# Minibinder design against a Brevundimonas transposase

The target, annotated as "Transposase and inactivated derivatives" and possibly one domain of that protein: MGHTPDPILKPKLAGWMFARSISVASAATALGCSRQTVRNISRPFGDAGRTVPHEALLARIVEWTNGEVTAADFYPPHLNRLLPQEARP

The starting 92-residue minibinder: SLEEVVDIVEMALYQAFSSEDAQEIIRIVRRRVRRLEREGRLTPREIILIALREVARMEPGQFEKIAKFIRNNLKDDLDLDWDEIEREALRQ

Predicted structure:
């Protein structure tokens, strides 16, 4: 089975947490939201339970991750080239 | 809850595998979980064990990181013998 490059199919936040061994509970505390919210915003693009963080939560995520996770990371890549740069927090 | 355990397991699988591989593993895990649920035998231990067995089979190089992620996310809520679960998942 040859391994071909896979498209980005999920938001970056969960991978950022996974790389740093940060739990969902710790993220929820840091972001001021529920554990369920952290799980929902981390779900793959197209998953029925996926949500996009509201504006205030996006700002907290950007601040918490020192900009390593951005608002654009919560949208599929094909939509990101359609978004004005200034419209992304 | 058992739903939270499934969610954590799925998060870990999506980080360690491509989305197609993770979706296949998740389908397998979900099918086996549903079978145990119908039999009245579903527990958090069994959900985690099913997932880690698939990781050991398909991507053994990711096993430790996935097991650590699952443990770190659930250890405060669940009183499980995590070392036993990991040993059992690696048994042939």

The site combined a hydrophobic surface around target A14, F18 and V24, a basic patch of target R35, R39 and R43, and an N-terminal loop carrying target K10. The binder met it mainly through helices 1 and 4. All structures and binding outcomes here were computed, not measured. Target residues are labelled as such, and all others belong to the binder.

## The hydrophobic surface and its flanks

The first variant, Y14R/F69W, replaced a helix 1 tyrosine lying against target K10 and P44 and a helix 4 phenylalanine resting on target F18. It was predicted to bind far more tightly and became the current lead. R14 retained only target P44, while W69 kept target F18, reached target S21 and hydrogen-bonded to the backbone of target I22. The indole's larger surface and NH donor offered a plausible reason, though this pair alone could not assign credit.

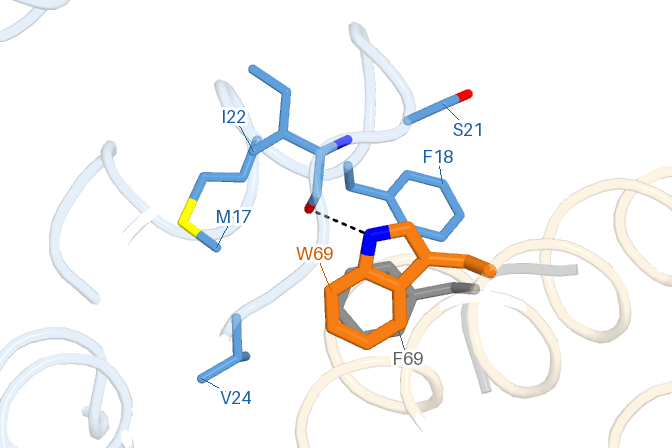
F69W beside target F18, S21 and I22, with the old side chain gray, the new one orange and target residues blue. Dashes in these pictures mark polar contacts in a single prediction; a bond that most other predictions lack is treated as absent in the text.

W69I put a branched aliphatic side chain where the indole met target F18, S21 and I22. The predicted effect was strongly negative. No reliable bound arrangement emerged, so contacts could not be compared, but isoleucine probably lacked the necessary reach and offered no side-chain donor.

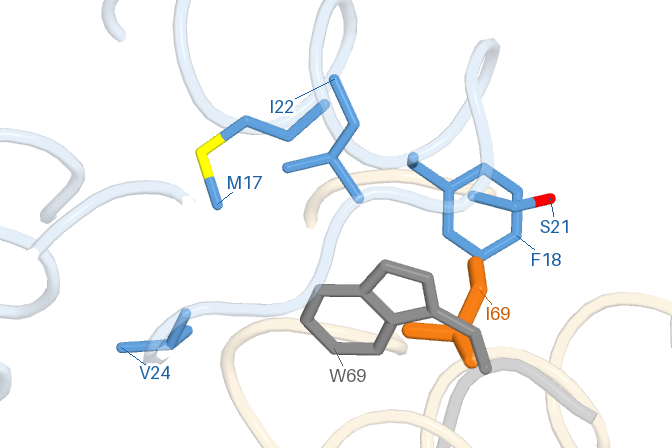
W69I, laid onto the earlier design's pose, near target F18, S21 and I22.

D7E/M11L/Q15Y altered helix 1, where D7 formed salt bridges with target R39 and R43, M11 touched target V24, and Q15 touched target F18. This variant was predicted to bind much worse. Its placement was also uncertain, leaving no contacts to explain the loss and no single swap to blame.

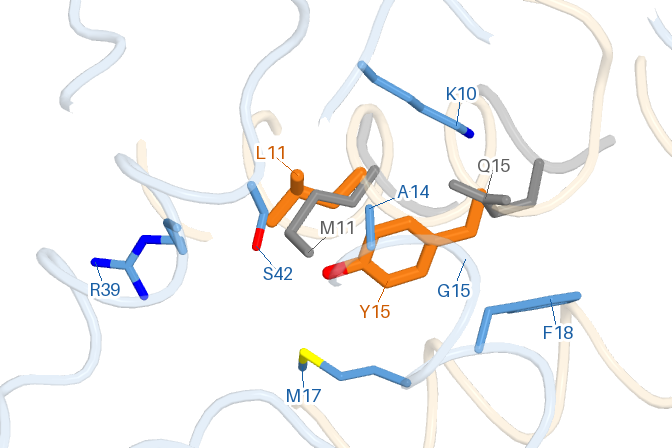
Q15Y and M11L with target K10, A14, F18 and R39.

W69S set a small polar residue in the tryptophan's place by target F18, S21 and I22. Predicted binding was far weaker. Serine still touched target F18, and M11 gained target R39, but the target S21 contact and the bond to target I22 disappeared. The hydroxyl probably sat on too short a side chain to replace the indole NH.

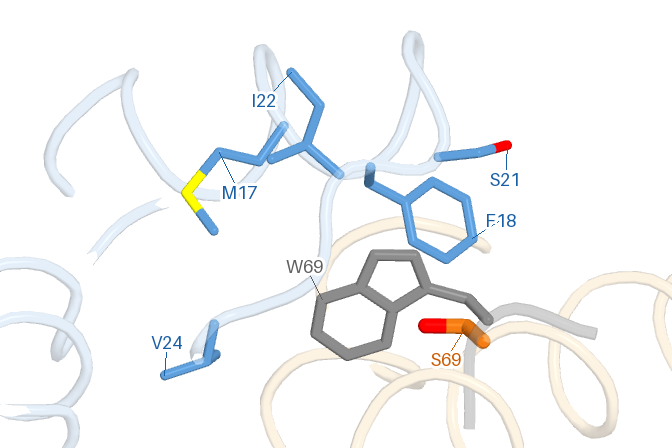
W69S alongside target F18, S21 and I22.

In E4Y/I8M/R14K, the outgoing E4 had paired with target R35 and R39, binder I8 had touched target V24, and R14 had touched target P44. The variant was predicted to bind much more weakly. K14 added a salt bridge to target D47 and M8 reached target R39, but Y4 formed neither of the glutamate's bridges, and W69 lost its hold on target S21 and I22. Those losses likely outweighed the gains.

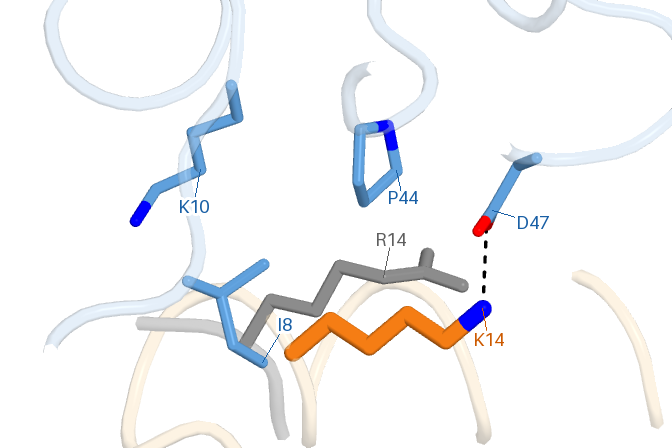
R14K among target I8, K10, P44 and D47.

Q15Y/N72S changed a glutamine on target F18 and a helix 4 asparagine that only grazed target S23. The predicted effect was large and negative. Y15 spread across target K10, A14, G15 and F18 and hydrogen-bonded to the backbone of target P11 and G15, while S72 remained peripheral. These richer contacts did not explain the result.

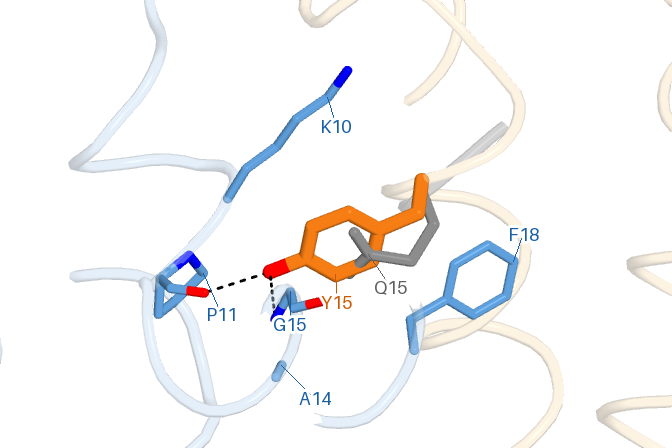
Q15Y with target K10, P11, A14, G15 and F18.

E4D/I66Y/N73D shortened the acid bridging target R35 and R39, enlarged a residue on target F18, and charged the asparagine that touched target S23 and bonded to the backbone of target V24. Much worse binding was predicted. D4 no longer reached target R35, Y66 scarcely met target F18, and D73 bonded to the backbone of target A25 instead. Despite added packing elsewhere, the shorter acid or the altered fit of helix 4 may have been costly.

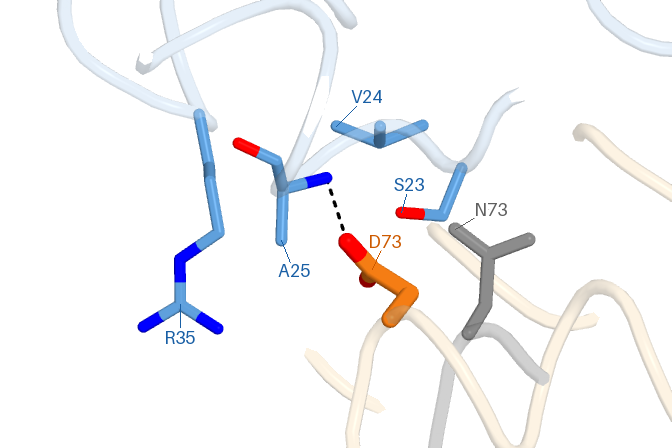
N73D near target S23, V24, A25 and R35.

R14I/Q15E replaced neighbours that contacted target P44 and F18, respectively. Predicted binding was about the same, and the current lead stayed. I14 lay against target I8 and K10, while E15 kept target F18, formed a salt bridge with target K10 and bonded to the backbone of target G15. The swaps may each have been neutral or may have offset one another.

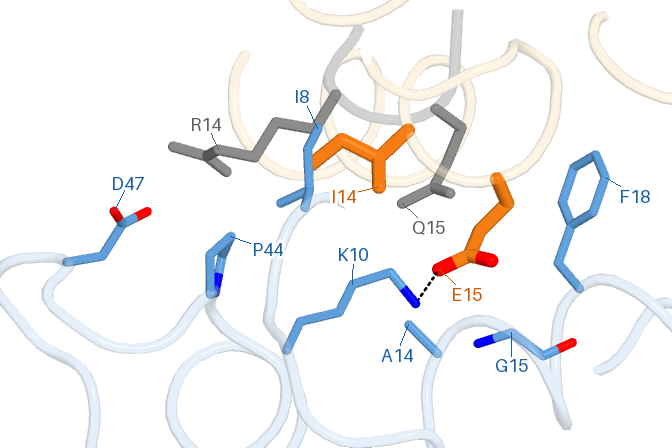
Q15E and R14I with target I8, K10, G15, F18 and P44.

## The target's N-terminal loop and a binder loop

S19D introduced an acid on helix 2, where serine had just brushed target L9. It was predicted to bind better and joined Y14R/F69W in the current lead. D19 settled against target L9 and formed a salt bridge with target K10, suggesting a benefit from closer packing and complementary charge at this edge.

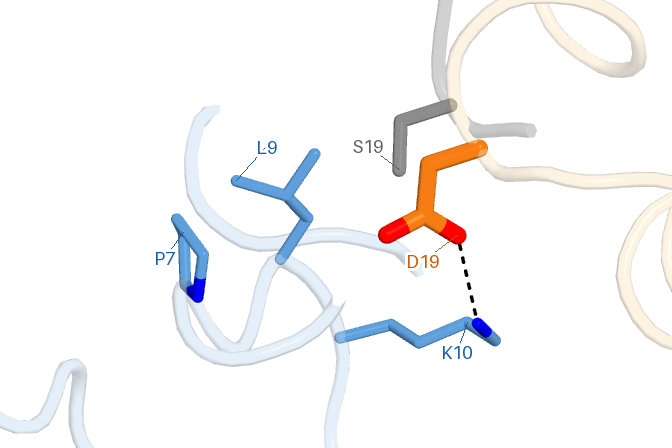
S19D beside target P7, L9 and K10.

D79P changed a binder loop residue that had no consistent contact with the target. The predicted effect was neutral, and the swap was not kept. Proline also stayed clear of the interface, and the loop apparently tolerated its restricted backbone.

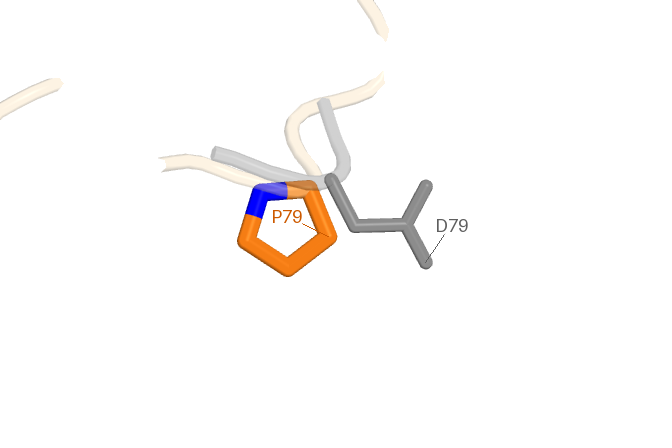
D79P, with no target residue near enough to be drawn.

## Around target F18, D47 and V24

W69F restored the original phenylalanine in place of the indole contacting target F18, S21 and I22. The variant was predicted to bind worse. F69 held only target F18, although M11 picked up target A14. This single swap showed that tryptophan itself contributed to predicted binding, probably through the reach and backbone hydrogen bond that phenylalanine could not supply.

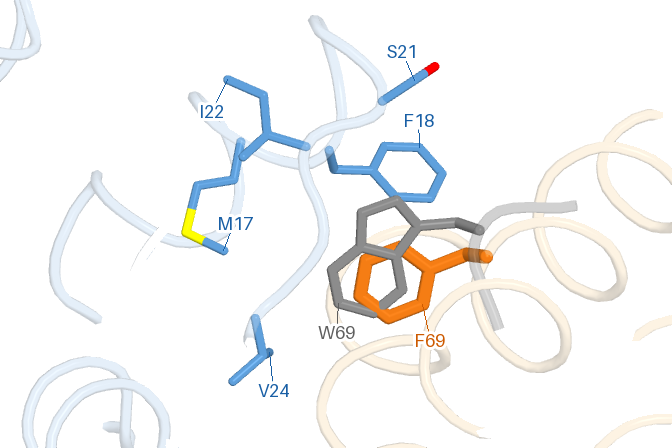
W69F next to target F18, S21 and I22.

R30K exchanged one basic residue for another on helix 2, at a glancing contact with target D47. Predicted binding was essentially unchanged, so R30 remained. Lysine made no lasting contact, which suggested that the arginine's had mattered little.

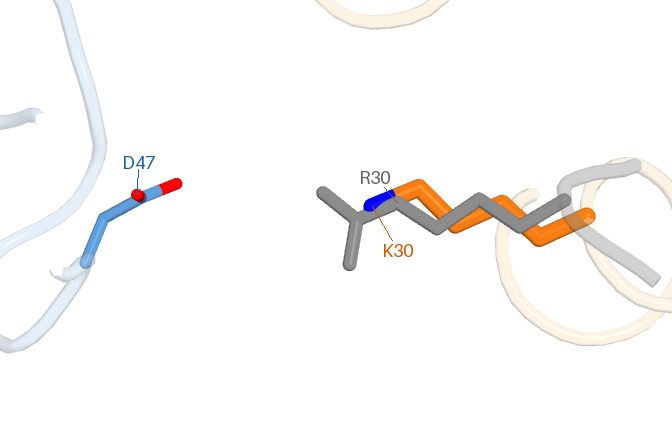
R30K with target D47.

E4Y/M11W/W69F altered the salt bridges to target R35 and R39, the methionine on target V24, and the indole by target F18, S21 and I22. The predicted effect was sharply negative. W11 covered target A14, M17, V24 and S42, but the position 4 bridges and position 69 hydrogen bond were gone, and binder I8 left target V24. The broader packing apparently could not compensate, though M11W was never tested alone.

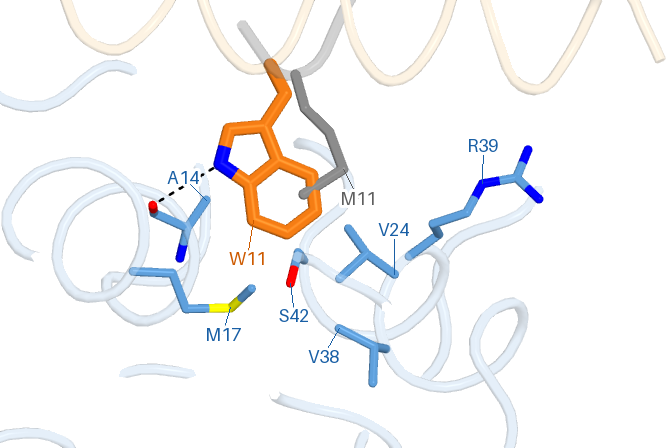
M11W among target A14, M17, V24 and S42.

## The arginine patch and neighbouring target V24

D7Y/I8Y/R14Y placed tyrosines where D7 paired with target R39 and R43, binder I8 touched target V24, and R14 now met target K10 and P44. It was predicted to bind far more weakly. Y7 and Y8 hydrogen-bonded to target S42 and R39, respectively, Y14 kept the arginine's contacts, and E3 paired with target R43. However, the position 7 salt bridges vanished, E4 lost target R35, M11 lost target V24, and W69 lost its backbone bond. The bulky rings may have disturbed the binder's seating.

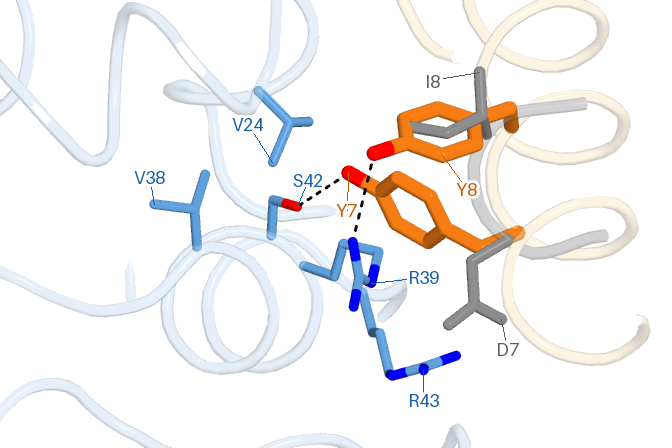
D7Y and I8Y with target V24, R39, S42 and R43.

D7Q removed the charge that paired with target R39 and R43. The variant was predicted to bind about as well and was not adopted. Q7 still lay against target R39 and hydrogen-bonded to target Q36 and R39, so a neutral polar residue seemed able to stand in for the acid.

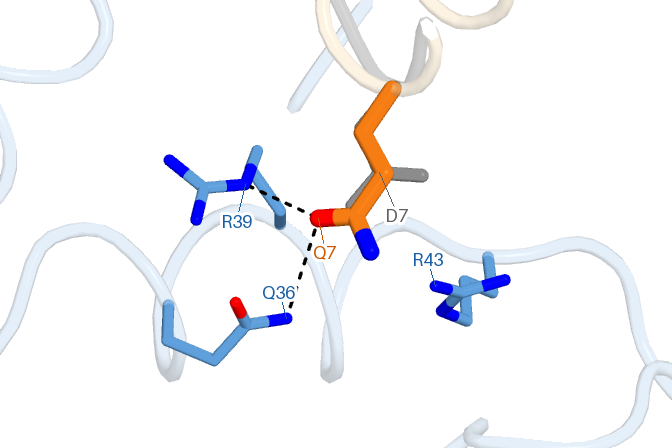
D7Q near target Q36, R39 and R43.

D19S/K65F/N73F replaced the acid at target L9 and K10, a lysine on target F18, and the asparagine at target S23 and V24. Predicted binding was much worse. The binder shifted, with F73 against target A14, M17 and V24 and F65 still on target F18. S19 touched target I8 and made no salt bridge, while M11 and Q15 left target V24 and F18, respectively. Accommodating a ring at position 73 may have displaced helix 1.

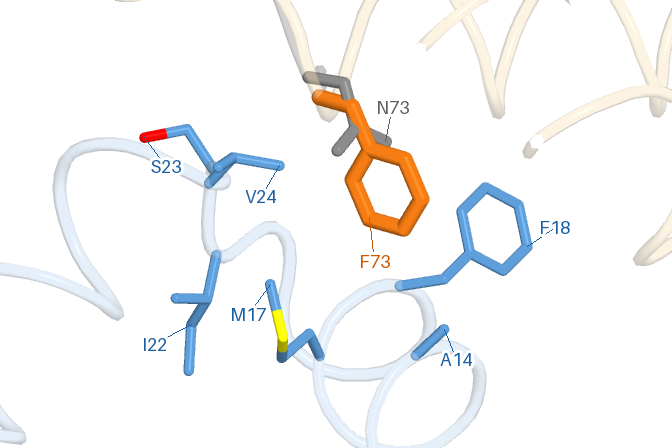
N73F, with the old binder laid onto the new pose, near target A14, M17 and V24.

E4R/D7T replaced both helix 1 acids facing target R35, R39 and R43. The predicted effect was markedly negative. Both new residues touched target R39, but the salt bridges were lost, R4 brought a like charge close to that arginine, and binder I8 slipped off target V24. Since D7Q had been tolerated, charge reversal at position 4 was the likelier cause.

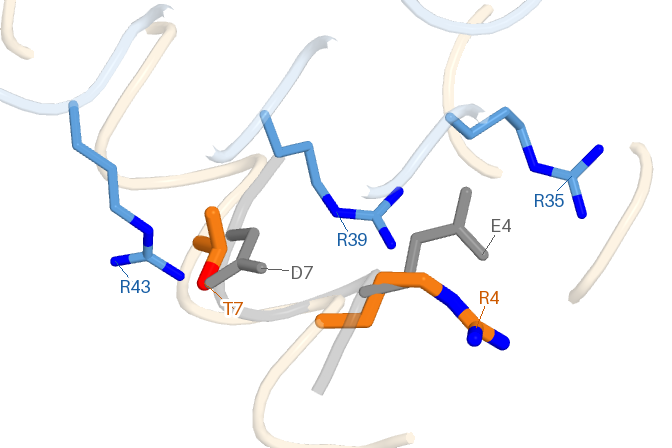
D7T and E4R facing target R35, R39 and R43.

## Helix 2 and the rim of target F18

F17L/Q23R/K65P changed a loop phenylalanine and a helix 2 glutamine, neither in regular contact with the target, along with the lysine on target F18. It was predicted to bind more tightly and became the current lead. R23 touched target I8 and bonded to the backbone of target D6, P65 kept target F18, and L17 stayed off the interface. D19 traded its salt bridge for packing against target P7 and a bond to the backbone of target I8, while A16 gained target F18 and I66 lost it. A closer grip on the target's N-terminal loop was a plausible explanation, but no swap was isolated.

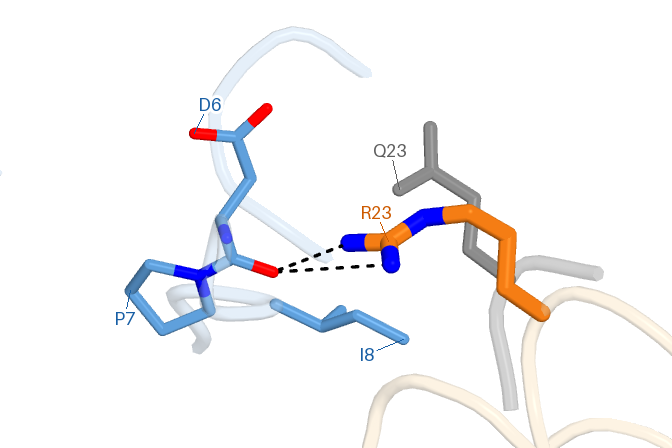
Q23R beside target D6, P7 and I8.

## The whole interface

The best design overall carried Y14R/F17L/S19D/Q23R/K65P/F69W: SLEEVVDIVEMALRQALSDEDAREIIRIVRRRVRRLEREGRLTPREIILIALREVARMEPGQFEPIAKWIRNNLKDDLDLDWDEIEREALRQ

It was predicted to bind far better than the starting design, with a confidently modelled interface.

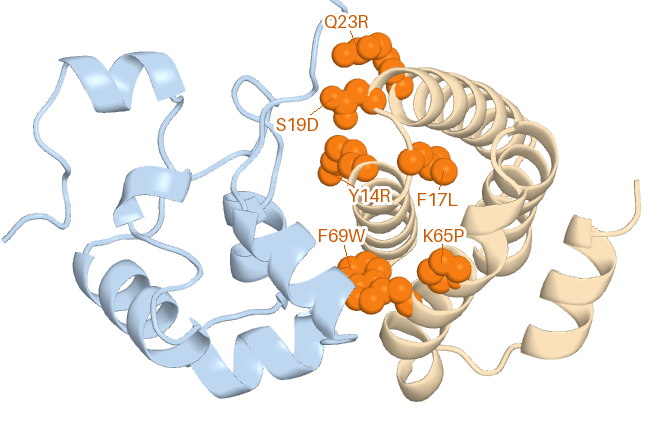
The final complex, with the target pale blue, the binder pale orange and side chains that differ from the start as orange spheres.

The predictions most clearly favored tryptophan at position 69, covering target F18 and S21 and bonding to the backbone of target I22. Phenylalanine was predicted to bind worse, and isoleucine and serine far worse. Around it, binder I8 and M11 supplied aliphatic packing on target V24, while Q15, A16 and P65 surrounded target F18.

At the basic patch, the predictions favored glutamate at position 4, long enough to bridge target R35 and R39, with D77 also pairing with target R35. They likewise favored a small neutral amide at position 73, although positions 4 and 73 changed only in combinations. Position 7 accepted aspartate or glutamine. Along the target's N-terminal loop, aspartate at 19 was favored, as was arginine at 23 within its group of swaps.

The predictions argued against positive charge at position 4 and against combinations that put new aromatic rings at positions 4, 7, 8, 11, 15 or 73. Extra contacts alone were a poor guide: the favored designs extended the interface while preserving the E4 salt bridges and the backbone bonds made by W69 and N73.